Editing a nanobody against a DUF4440 protein

The target is a DUF4440 domain-containing protein from Bacillota. Its site combines strand, helix and loop residues, met by the three binding loops (CDR1, CDR2 and CDR3) of a 124-residue nanobody.

Target sequence: MKDAIQTSKTIWNAMHEENKEALETYIMPNAWFVHMGITADRDEEIAIIMKRGIVYDTINIEKQEVNTVGPVTFVYSKMKLTAIVNGQSVTNPFVVTEAYIEEEGKLRLASMSYTRINY

Starting nanobody: QVQLQESGGGLVQAGGSLRLSCATSTHNINNSIIAWFRQAPGKEREFVAVLIPRFGLTDYANSVKNRFTISRDNAKNTVYLQMNSLKPEDTAVYYCAATQSLKGIRRPEGYNNWGQGTQVTVSS

Predicted complex (target, then binder):
Amino acid sequence: MKDAIQTSKTIWNAMHEENKEALETYIMPNAWFVHMGITADRDEEIAIIMKRGIVYDTINIEKQEVNTVGPVTFVYSKMKLTAIVNGQSVTNPFVVTEAYIEEEGKLRLASMSYTRINY
Amino acid sequence: QVQLQESGGGLVQAGGSLRLSCATSTHNINNSIIAWFRQAPGKEREFVAVLIPRFGLTDYANSVKNRFTISRDNAKNTVYLQMNSLKPEDTAVYYCAATQSLKGIRRPEGYNNWGQGTQVTVSS
Repeated sequence: MKDAIQTSKTIWNAMHEENKEALETYIMPNAWFVHMGITADRDEEIAIIMKRGIVYDTINIEKQEVNTVGPVTFVYSKMKLTAIVNGQSVTNPFVVTEAYIEEEGKLRLASMSYTRINY
Repeated sequence: QVQLQESGGGLVQAGGSLRLSCATSTHNINNSIIAWFRQAPGKEREFVAVLIPRFGLTDYANSVKNRFTISRDNAKNTVYLQMNSLKPEDTAVYYCAATQSLKGIRRPEGYNNWGQGTQVTVSS
């Protein structure tokens, strides 16, 4: 539980700082990301970040909840994300579903899906 | 289910320019990845350019880099290929294609929707 929240925060900080090495360390090579209908694997997601196709300007995590189901630890991160996409700053509320598995004693991200909140 | 229709092909002298259009039937182009491929007689389809509208990202084959530009119309669900400094080697049928996954976007097998193609002929 504590390790999952810390791993989640490390990944979000790495996205903000565009830290490729940290992203490769904490994300499984075959992990998938879903961005509102577009699917990317880890290396594609990192490439999007490094090419600044999405710039994580402000990541305001409001709440994180952890739920362990069998071998999978889920972190549900409720946030307001300010991102720069195509030169335009946009702020959206999300619950991001993050799935972690343990590999060689360490948690690594296996899946991340952005669910936009419609208020 | 995305329907694609290319237009803008024709005959042009070497050094000239053409703009190809790909009209799409999607109501939100940001939910698609759109690419151009080309096929010369007796050859396999080869990657030309790709647009990832959600992220504003583009990529190009080395043979067309700095001569071709892929773009979109903000008001229409239309993708363009601006082709400058055309060479006889650019002669081919040009196809637009669509998919929803970044996996294999430089390969024809990554795409499950294709247009009918438009002929581009560059004379020497």

Numbering runs sequentially along each chain, without an antibody scheme. All structures and binding effects here are computed, not measured, and may be mistaken. Each candidate edits the best nanobody so far, called the parent sequence.

1. S32Y+L102H. Ser32 in CDR1 grazes target Ile38. Leu102 in CDR3 forms a backbone hydrogen bond with target Thr39 and rests against Ala40, Glu44 and Ile48. Per the model, binding moves sharply downward, and the parent stays. No reliable pose emerges. Polar histidine may suit the leucine's partly hydrophobic patch poorly, though Tyr32 could also contribute.

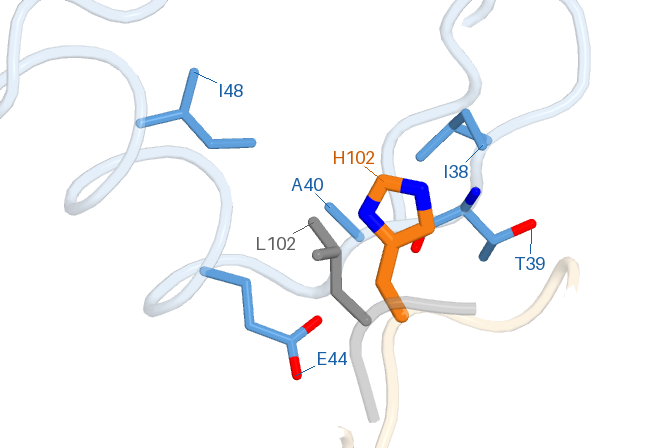
L102H overlaid on the parent's pose near target Thr39, Ala40, Glu44 and Ile48, with the old side chain gray, the new orange and target residues blue. Each close-up shows one of several predicted models, with close polar atoms joined by dashes; the text counts only contacts that most of the models share.

2. N31Y+R54M+Q100N. Asn31 in CDR1 brushes target Met36 and Ile38, Arg54 in CDR2 contacts target Met36 and hydrogen-bonds to its backbone, and Gln100 in CDR3 pairs backbones with target Thr39. This mutant looks like a predicted improvement and becomes the parent sequence. Tyr31 lies against target Met36, while Met54 gives up the arginine's bond and spans target His35, Met36 and Ile38. Asn100 keeps the pairing, and binder Ser101 gains a hydrogen bond to Thr39. Better nonpolar coverage plausibly helps, but no edit is isolated.

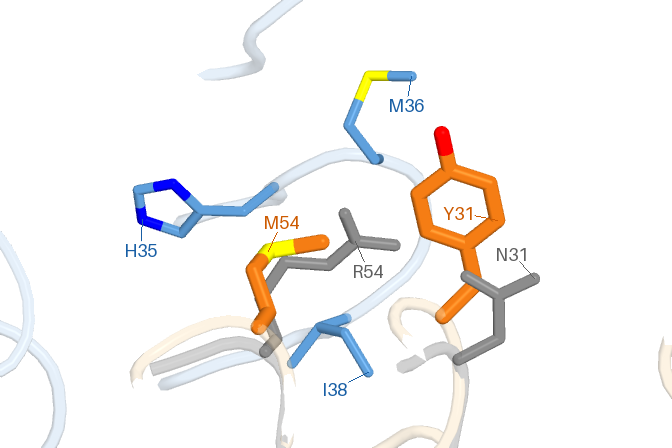
R54M and N31Y beside target His35, Met36 and Ile38.

3. F55L+L57I. In CDR2, Phe55 sits against target His35, Ile48, Gly53 and Ile54, and Leu57 against target Ile48, Lys51 and Gly53. The variant is predicted to leave the nanobody far less able to bind, and is dropped. Its placement is uncertain. Both replacements remain hydrophobic, suggesting that size and shape matter here too.

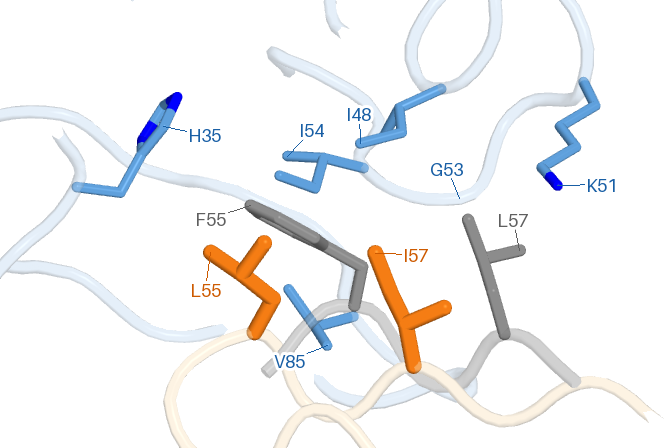
F55L+L57I with target His35, Ile48, Lys51, Gly53 and Ile54.

4. L102T+G104R. Leu102 contacts target Ile38, Ala40, Glu44 and Ile48, while nearby Gly104 skims Glu44. Relative to the parent sequence, the pair seems to strongly disfavor modelled complex formation and is discarded. New contacts cannot be trusted. Threonine may lack leucine's nonpolar reach, or the loop may need glycine's flexibility.

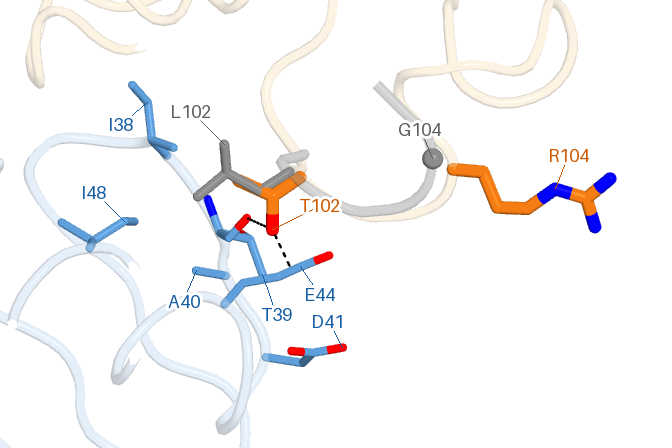
L102T+G104R near target Ile38, Ala40, Glu44 and Ile48.

5. F55H+G56Y. Phe55 covers the target patch around Ile48 and Ile54, and its CDR2 neighbor Gly56 lightly touches target Asn86. Computed binding falls steeply, so the parent stays. No dependable pose results. Histidine keeps a ring but adds polarity among isoleucines, and tyrosine may crowd the loop.

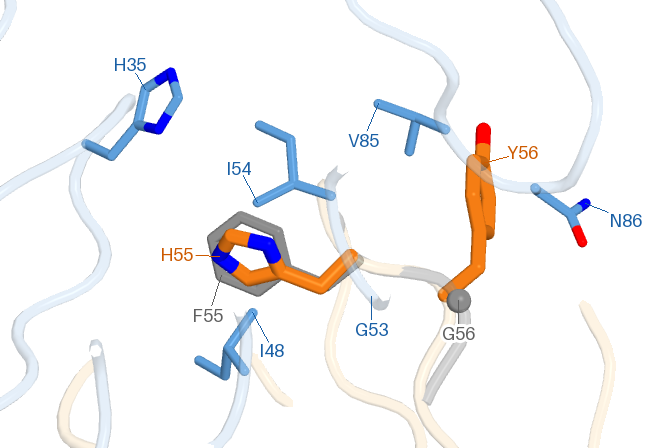
F55H+G56Y with target His35, Ile48, Ile54 and Asn86.

6. N30R+F55H+G56E. Asn30 in CDR1 grazes target Ile38, Phe55 meets target His35, Ile48, Gly53 and Ile54, and Gly56 brushes target Asn86. The mutant looks like a large step backward in prediction and is set aside, its geometry unresolved. Sharing F55H with the previous candidate makes histidine a suspect, but both also replace Gly56.

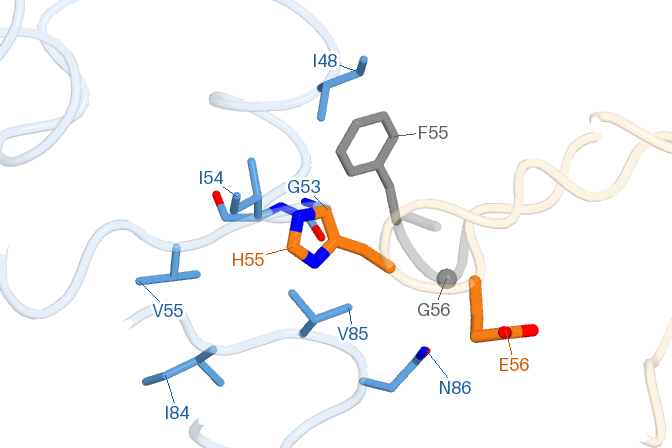
F55H and G56E overlaid on the parent's pose near target Ile48, Ile54, Val85 and Asn86.

7. L57Y+L102R. These leucines, from CDR2 and CDR3, both touch target Ile48. The variant is expected to bind far less well and is not kept. No clear pose emerges. Although target Glu44 offers arginine an opposite charge, the larger, more polar replacements may fit poorly around Ile48.

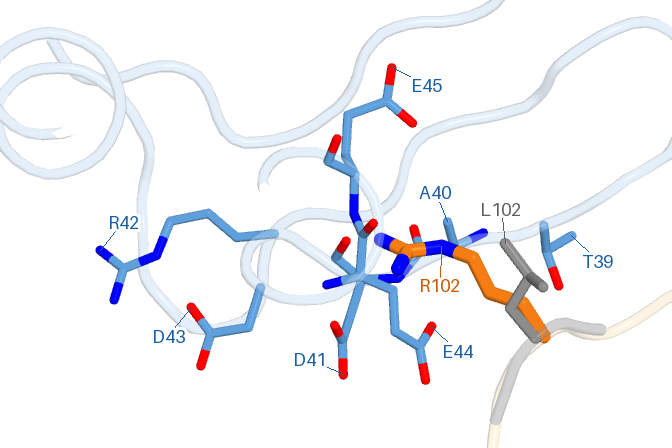
L102R overlaid on the parent's pose near target Ala40, Asp41 and Glu44.

8. Y31S+L102T+K103W. Tyr31 contacts target Met36, and Leu102 reaches target Ile48. Lys103 in CDR3 leans on target Trp32 and hydrogen-bonds through its backbone to Glu44. In the model, these edits heavily disfavor complex formation, and the parent stands. Contacts are unresolved, but shrinking Tyr31 and Leu102 probably removes useful packing.

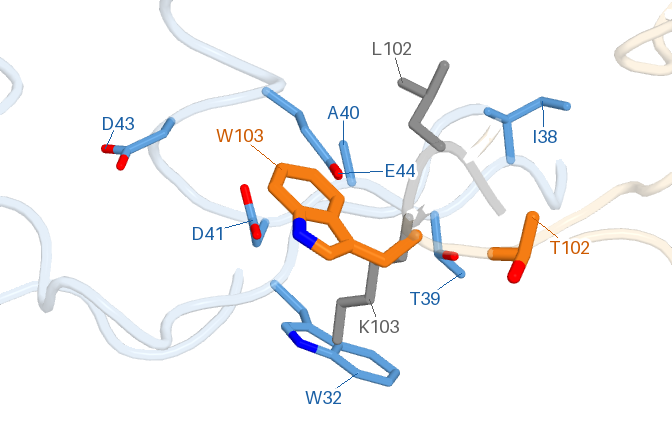
L102T and K103W overlaid on the parent's pose near target Trp32, Thr39 and Glu44.

9. S32L+K103R. Ser32 skims target Ile38, while Lys103 meets target Trp32 and Glu44. Per the model, binding moves upward, and both edits carry forward. Leu32 still only grazes Ile38, and Arg103 keeps the Trp32 packing and backbone bond to Glu44, so the contacts do not explain the gain. Arginine's flat, charged end may suit the tryptophan ring.

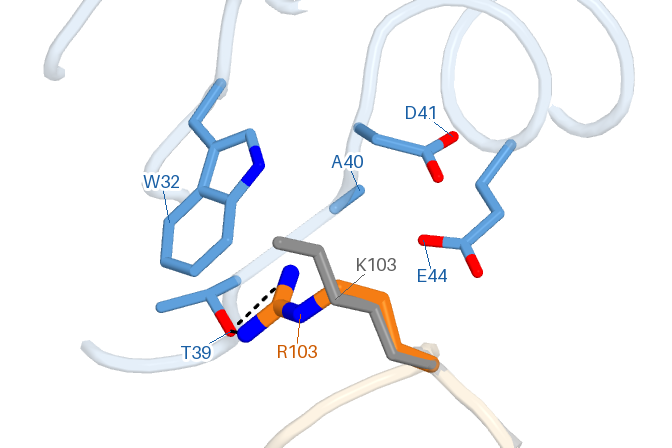
K103R beside target Trp32, Asp41 and Glu44.

10. M54F+F55H. Met54 spans target His35, Met36 and Ile38, and Phe55 covers the adjoining target patch around Ile48. Honestly, this mutant looks like a major predicted setback, and it is dropped. Its pose is unreliable. Histidine's polarity is again a possible cause, as is a rigid ring replacing flexible methionine.

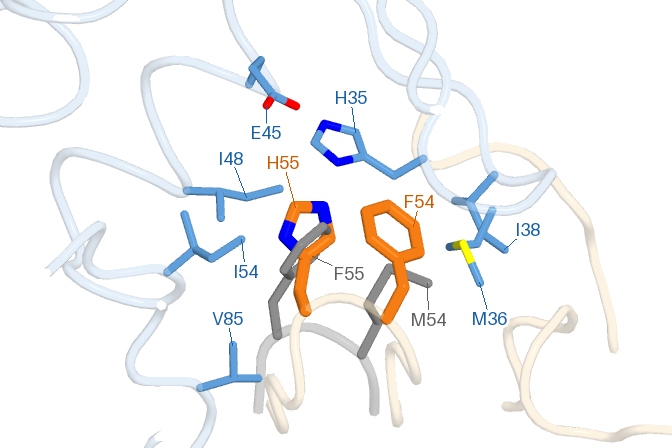
M54F+F55H with target His35, Met36, Ile38, Ile48 and Ile54.

11. P53H+F55Y+L57Y. In CDR2, the Pro53 backbone hydrogen-bonds to target Asn86, while Phe55 and Leu57 share target Ile48 and Gly53. The variant is predicted to be much less able to bind, so the parent remains. No firm placement is found. Added bulk and hydroxyl groups may be hard to bury on this largely nonpolar surface.

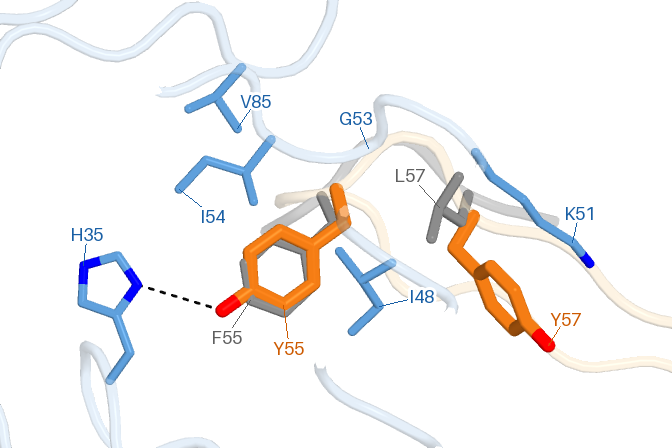
F55Y and L57Y near target His35, Ile48, Lys51 and Gly53.

12. L102N+R103I. Leu102 lies among target Ile38, Ala40, Glu44 and Ile48, and Arg103 rests on target Trp32. The pair seems to strongly disfavor the computed complex and is discarded without a trustworthy pose. Asparagine branches like leucine but is polar, so lost hydrophobic contact is plausible, alongside any cost of removing arginine.

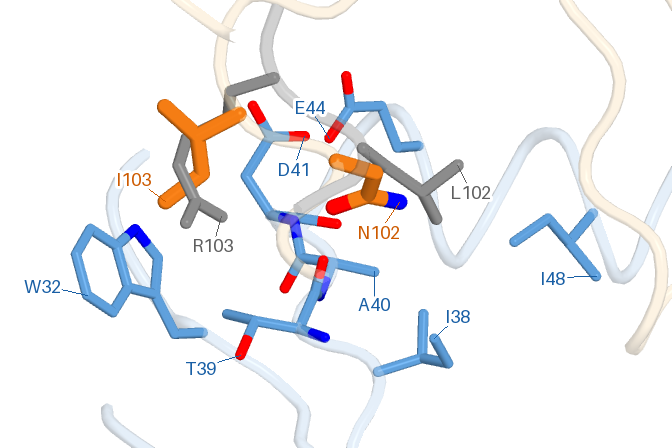
L102N+R103I with target Trp32, Ala40, Glu44 and Ile48.

13. N100Q+R103G. Asn100 pairs backbones with target Thr39, while Arg103 touches target Trp32 and bonds to Glu44. Modelled binding moves downward, and the parent stays. The backbone bonds survive at both positions, but Gly103 loses the Trp32 contact. That suggests the arginine side chain contributes, though restoring Gln100 could also matter.

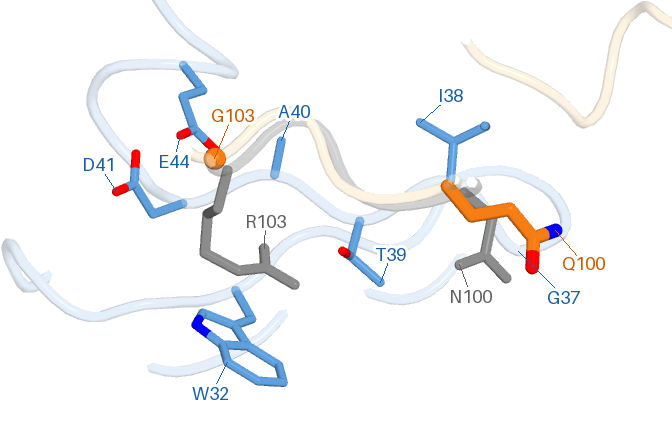
N100Q+R103G near target Trp32, Gly37, Thr39 and Glu44.

14. L32F+P53N+F55V. Leu32 brushes target Ile38, Pro53 bonds to target Asn86, and Phe55 contacts target His35, Ile48, Gly53 and Ile54. In prediction, the mutant looks like a long step backward and is not kept. Its binding geometry is uncertain. Valine is probably too short to replace the ring, although the other edits cloud that reading.

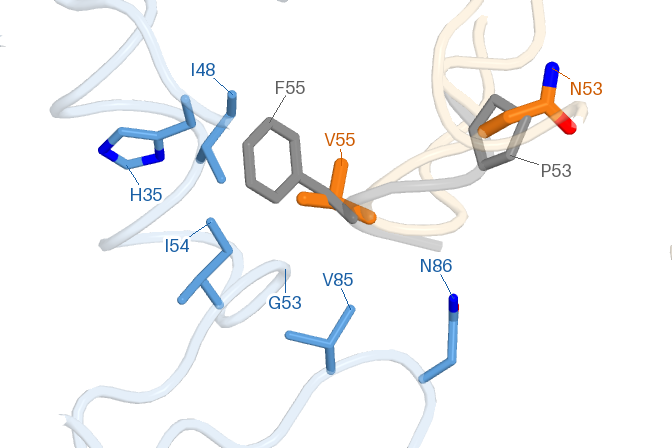
F55V and P53N with target His35, Ile48, Ile54 and Asn86.

15. I33K+G56I+R103Y. Ile33 in CDR1 presses against target Ile38, Gly56 skims target Asn86, and Arg103 meets target Trp32 and Glu44. The variant is expected to leave the nanobody far less able to bind, and is set aside. No convincing pose appears. A charge against Ile38, a stiffer CDR2 or the lost arginine could each be responsible.

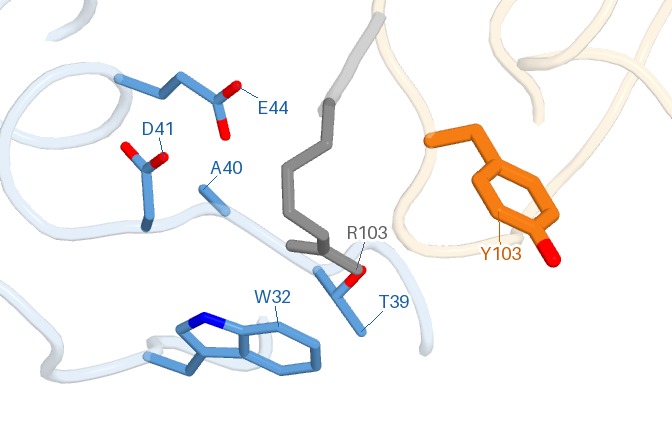
R103Y overlaid on the parent's pose near target Trp32, Asp41 and Glu44.

16. P53A+S101A. Pro53 bonds through its backbone to target Asn86, and Ser101 in CDR3 hydrogen-bonds to target Thr39. Relative to the parent sequence, the pair seems to favor predicted complex formation and carries forward. Ala53 keeps its bond, Ala101 merely brushes Thr39, and binder Leu102 loses its packing against target Ile38. These contacts do not explain the gain, though removing proline may let CDR2 settle more comfortably.

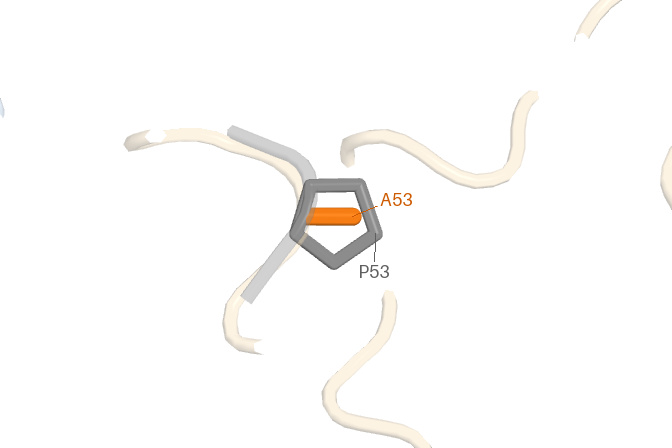
P53A, with no target residue near enough to draw.

17. N30D+L102V. Asn30 grazes target Ile38 and Asn86, while Leu102 pairs with target Thr39 and contacts Ala40, Glu44 and Ile48. Per the model, binding drops sharply, and the parent stands. Val102 keeps those contacts except Ile48, and Asp30 grazes only Ile38. Binder Ala53 and Gly56 lose backbone bonds to target Asn86, and binder Arg103 gains contact with target Asp41 but loses its Glu44 bond. Valine's shorter reach may unsettle the interface, as may the new charge.

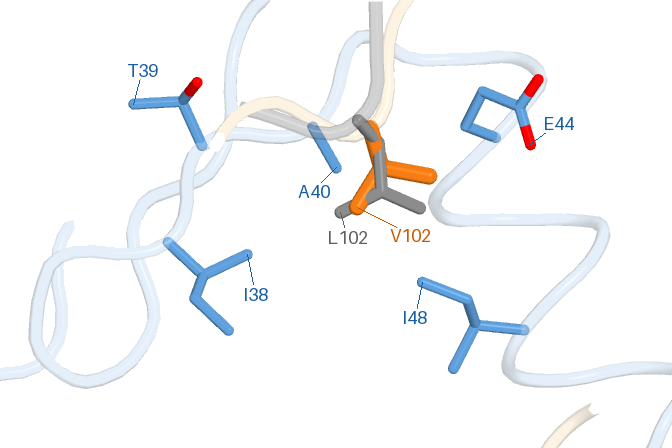
L102V beside target Thr39, Ala40, Glu44 and Ile48.

18. N30D+I52L+L102V. Asn30 skims target Ile38 and Asn86, Ile52 in CDR2 has no consistent partner, and Leu102 contacts target Ala40, Glu44 and Ile48. The mutant looks like a large predicted step backward and is dropped. Leu52 now touches Ile48, which Val102 misses while resting on target Thr39, Ala40 and Glu44. Binder Ala53 and Gly56 again lose their Asn86 bonds, and Met54 leaves target His35. Reaching Ile48 from another position apparently cannot offset N30D+L102V.

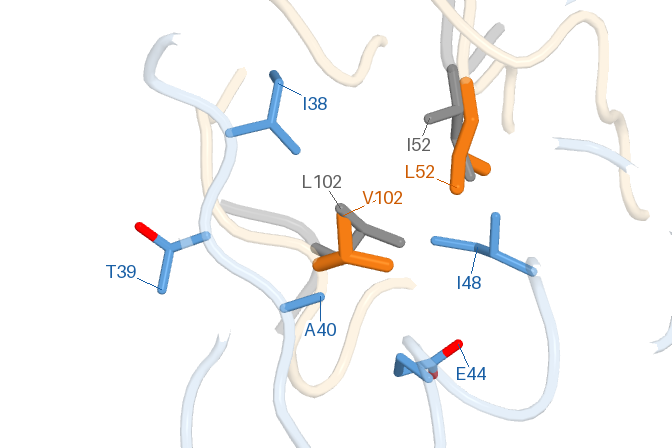
L102V and I52L near target Thr39, Ala40, Glu44 and Ile48.

The best design is candidate 16, carrying N31Y+S32L+P53A+R54M+Q100N+S101A+K103R. It is predicted to bind far better than the start, with moderate confidence in its modelled interface.

Final nanobody: QVQLQESGGGLVQAGGSLRLSCATSTHNINYLIIAWFRQAPGKEREFVAVLIAMFGLTDYANSVKNRFTISRDNAKNTVYLQMNSLKPEDTAVYYCAATNALRGIRRPEGYNNWGQGTQVTVSS

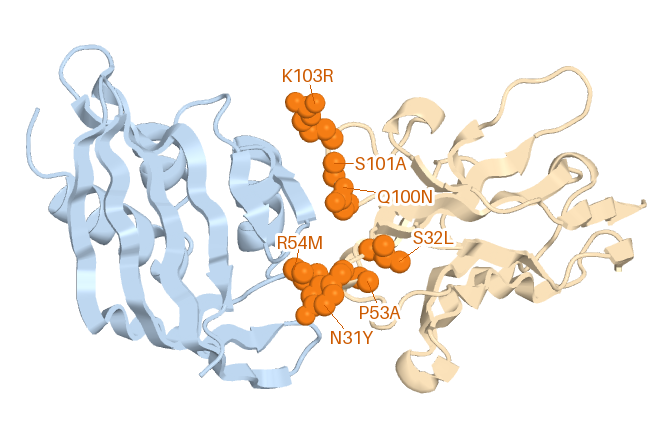
The final complex, with the target pale blue, the binder pale orange and side chains that differ from the start as orange spheres.

The predictions favor a well-fitted hydrophobic center, with binder Phe55, Leu57 and Leu102 gathered around target Ile48. Beside it, aromatic Tyr31, aliphatic Ile33 and flexible Met54 together cover target His35, Met36 and Ile38. A long, positively charged side chain at binder position 103 lies against target Trp32.

Hydrogen bonds, mostly involving backbone, frame this packing. Binder Asn100 and Leu102 pair with target Thr39, Asn100 also bonds to target Gly37, and Arg103 to target Glu44. Target Asn86 is held by the backbones of binder Ala53, Met54 and Gly56 and by framework Arg72. Alanine is accommodated at binder positions 53 and 101, so not every side-chain hydrogen bond needs preserving.

The predictions argue against shorter or more polar residues at binder positions 55 and 102, and against replacing Gly56 or Leu57. Every candidate combines edits, so these preferences rest on recurring patterns and remain inferences for any single position.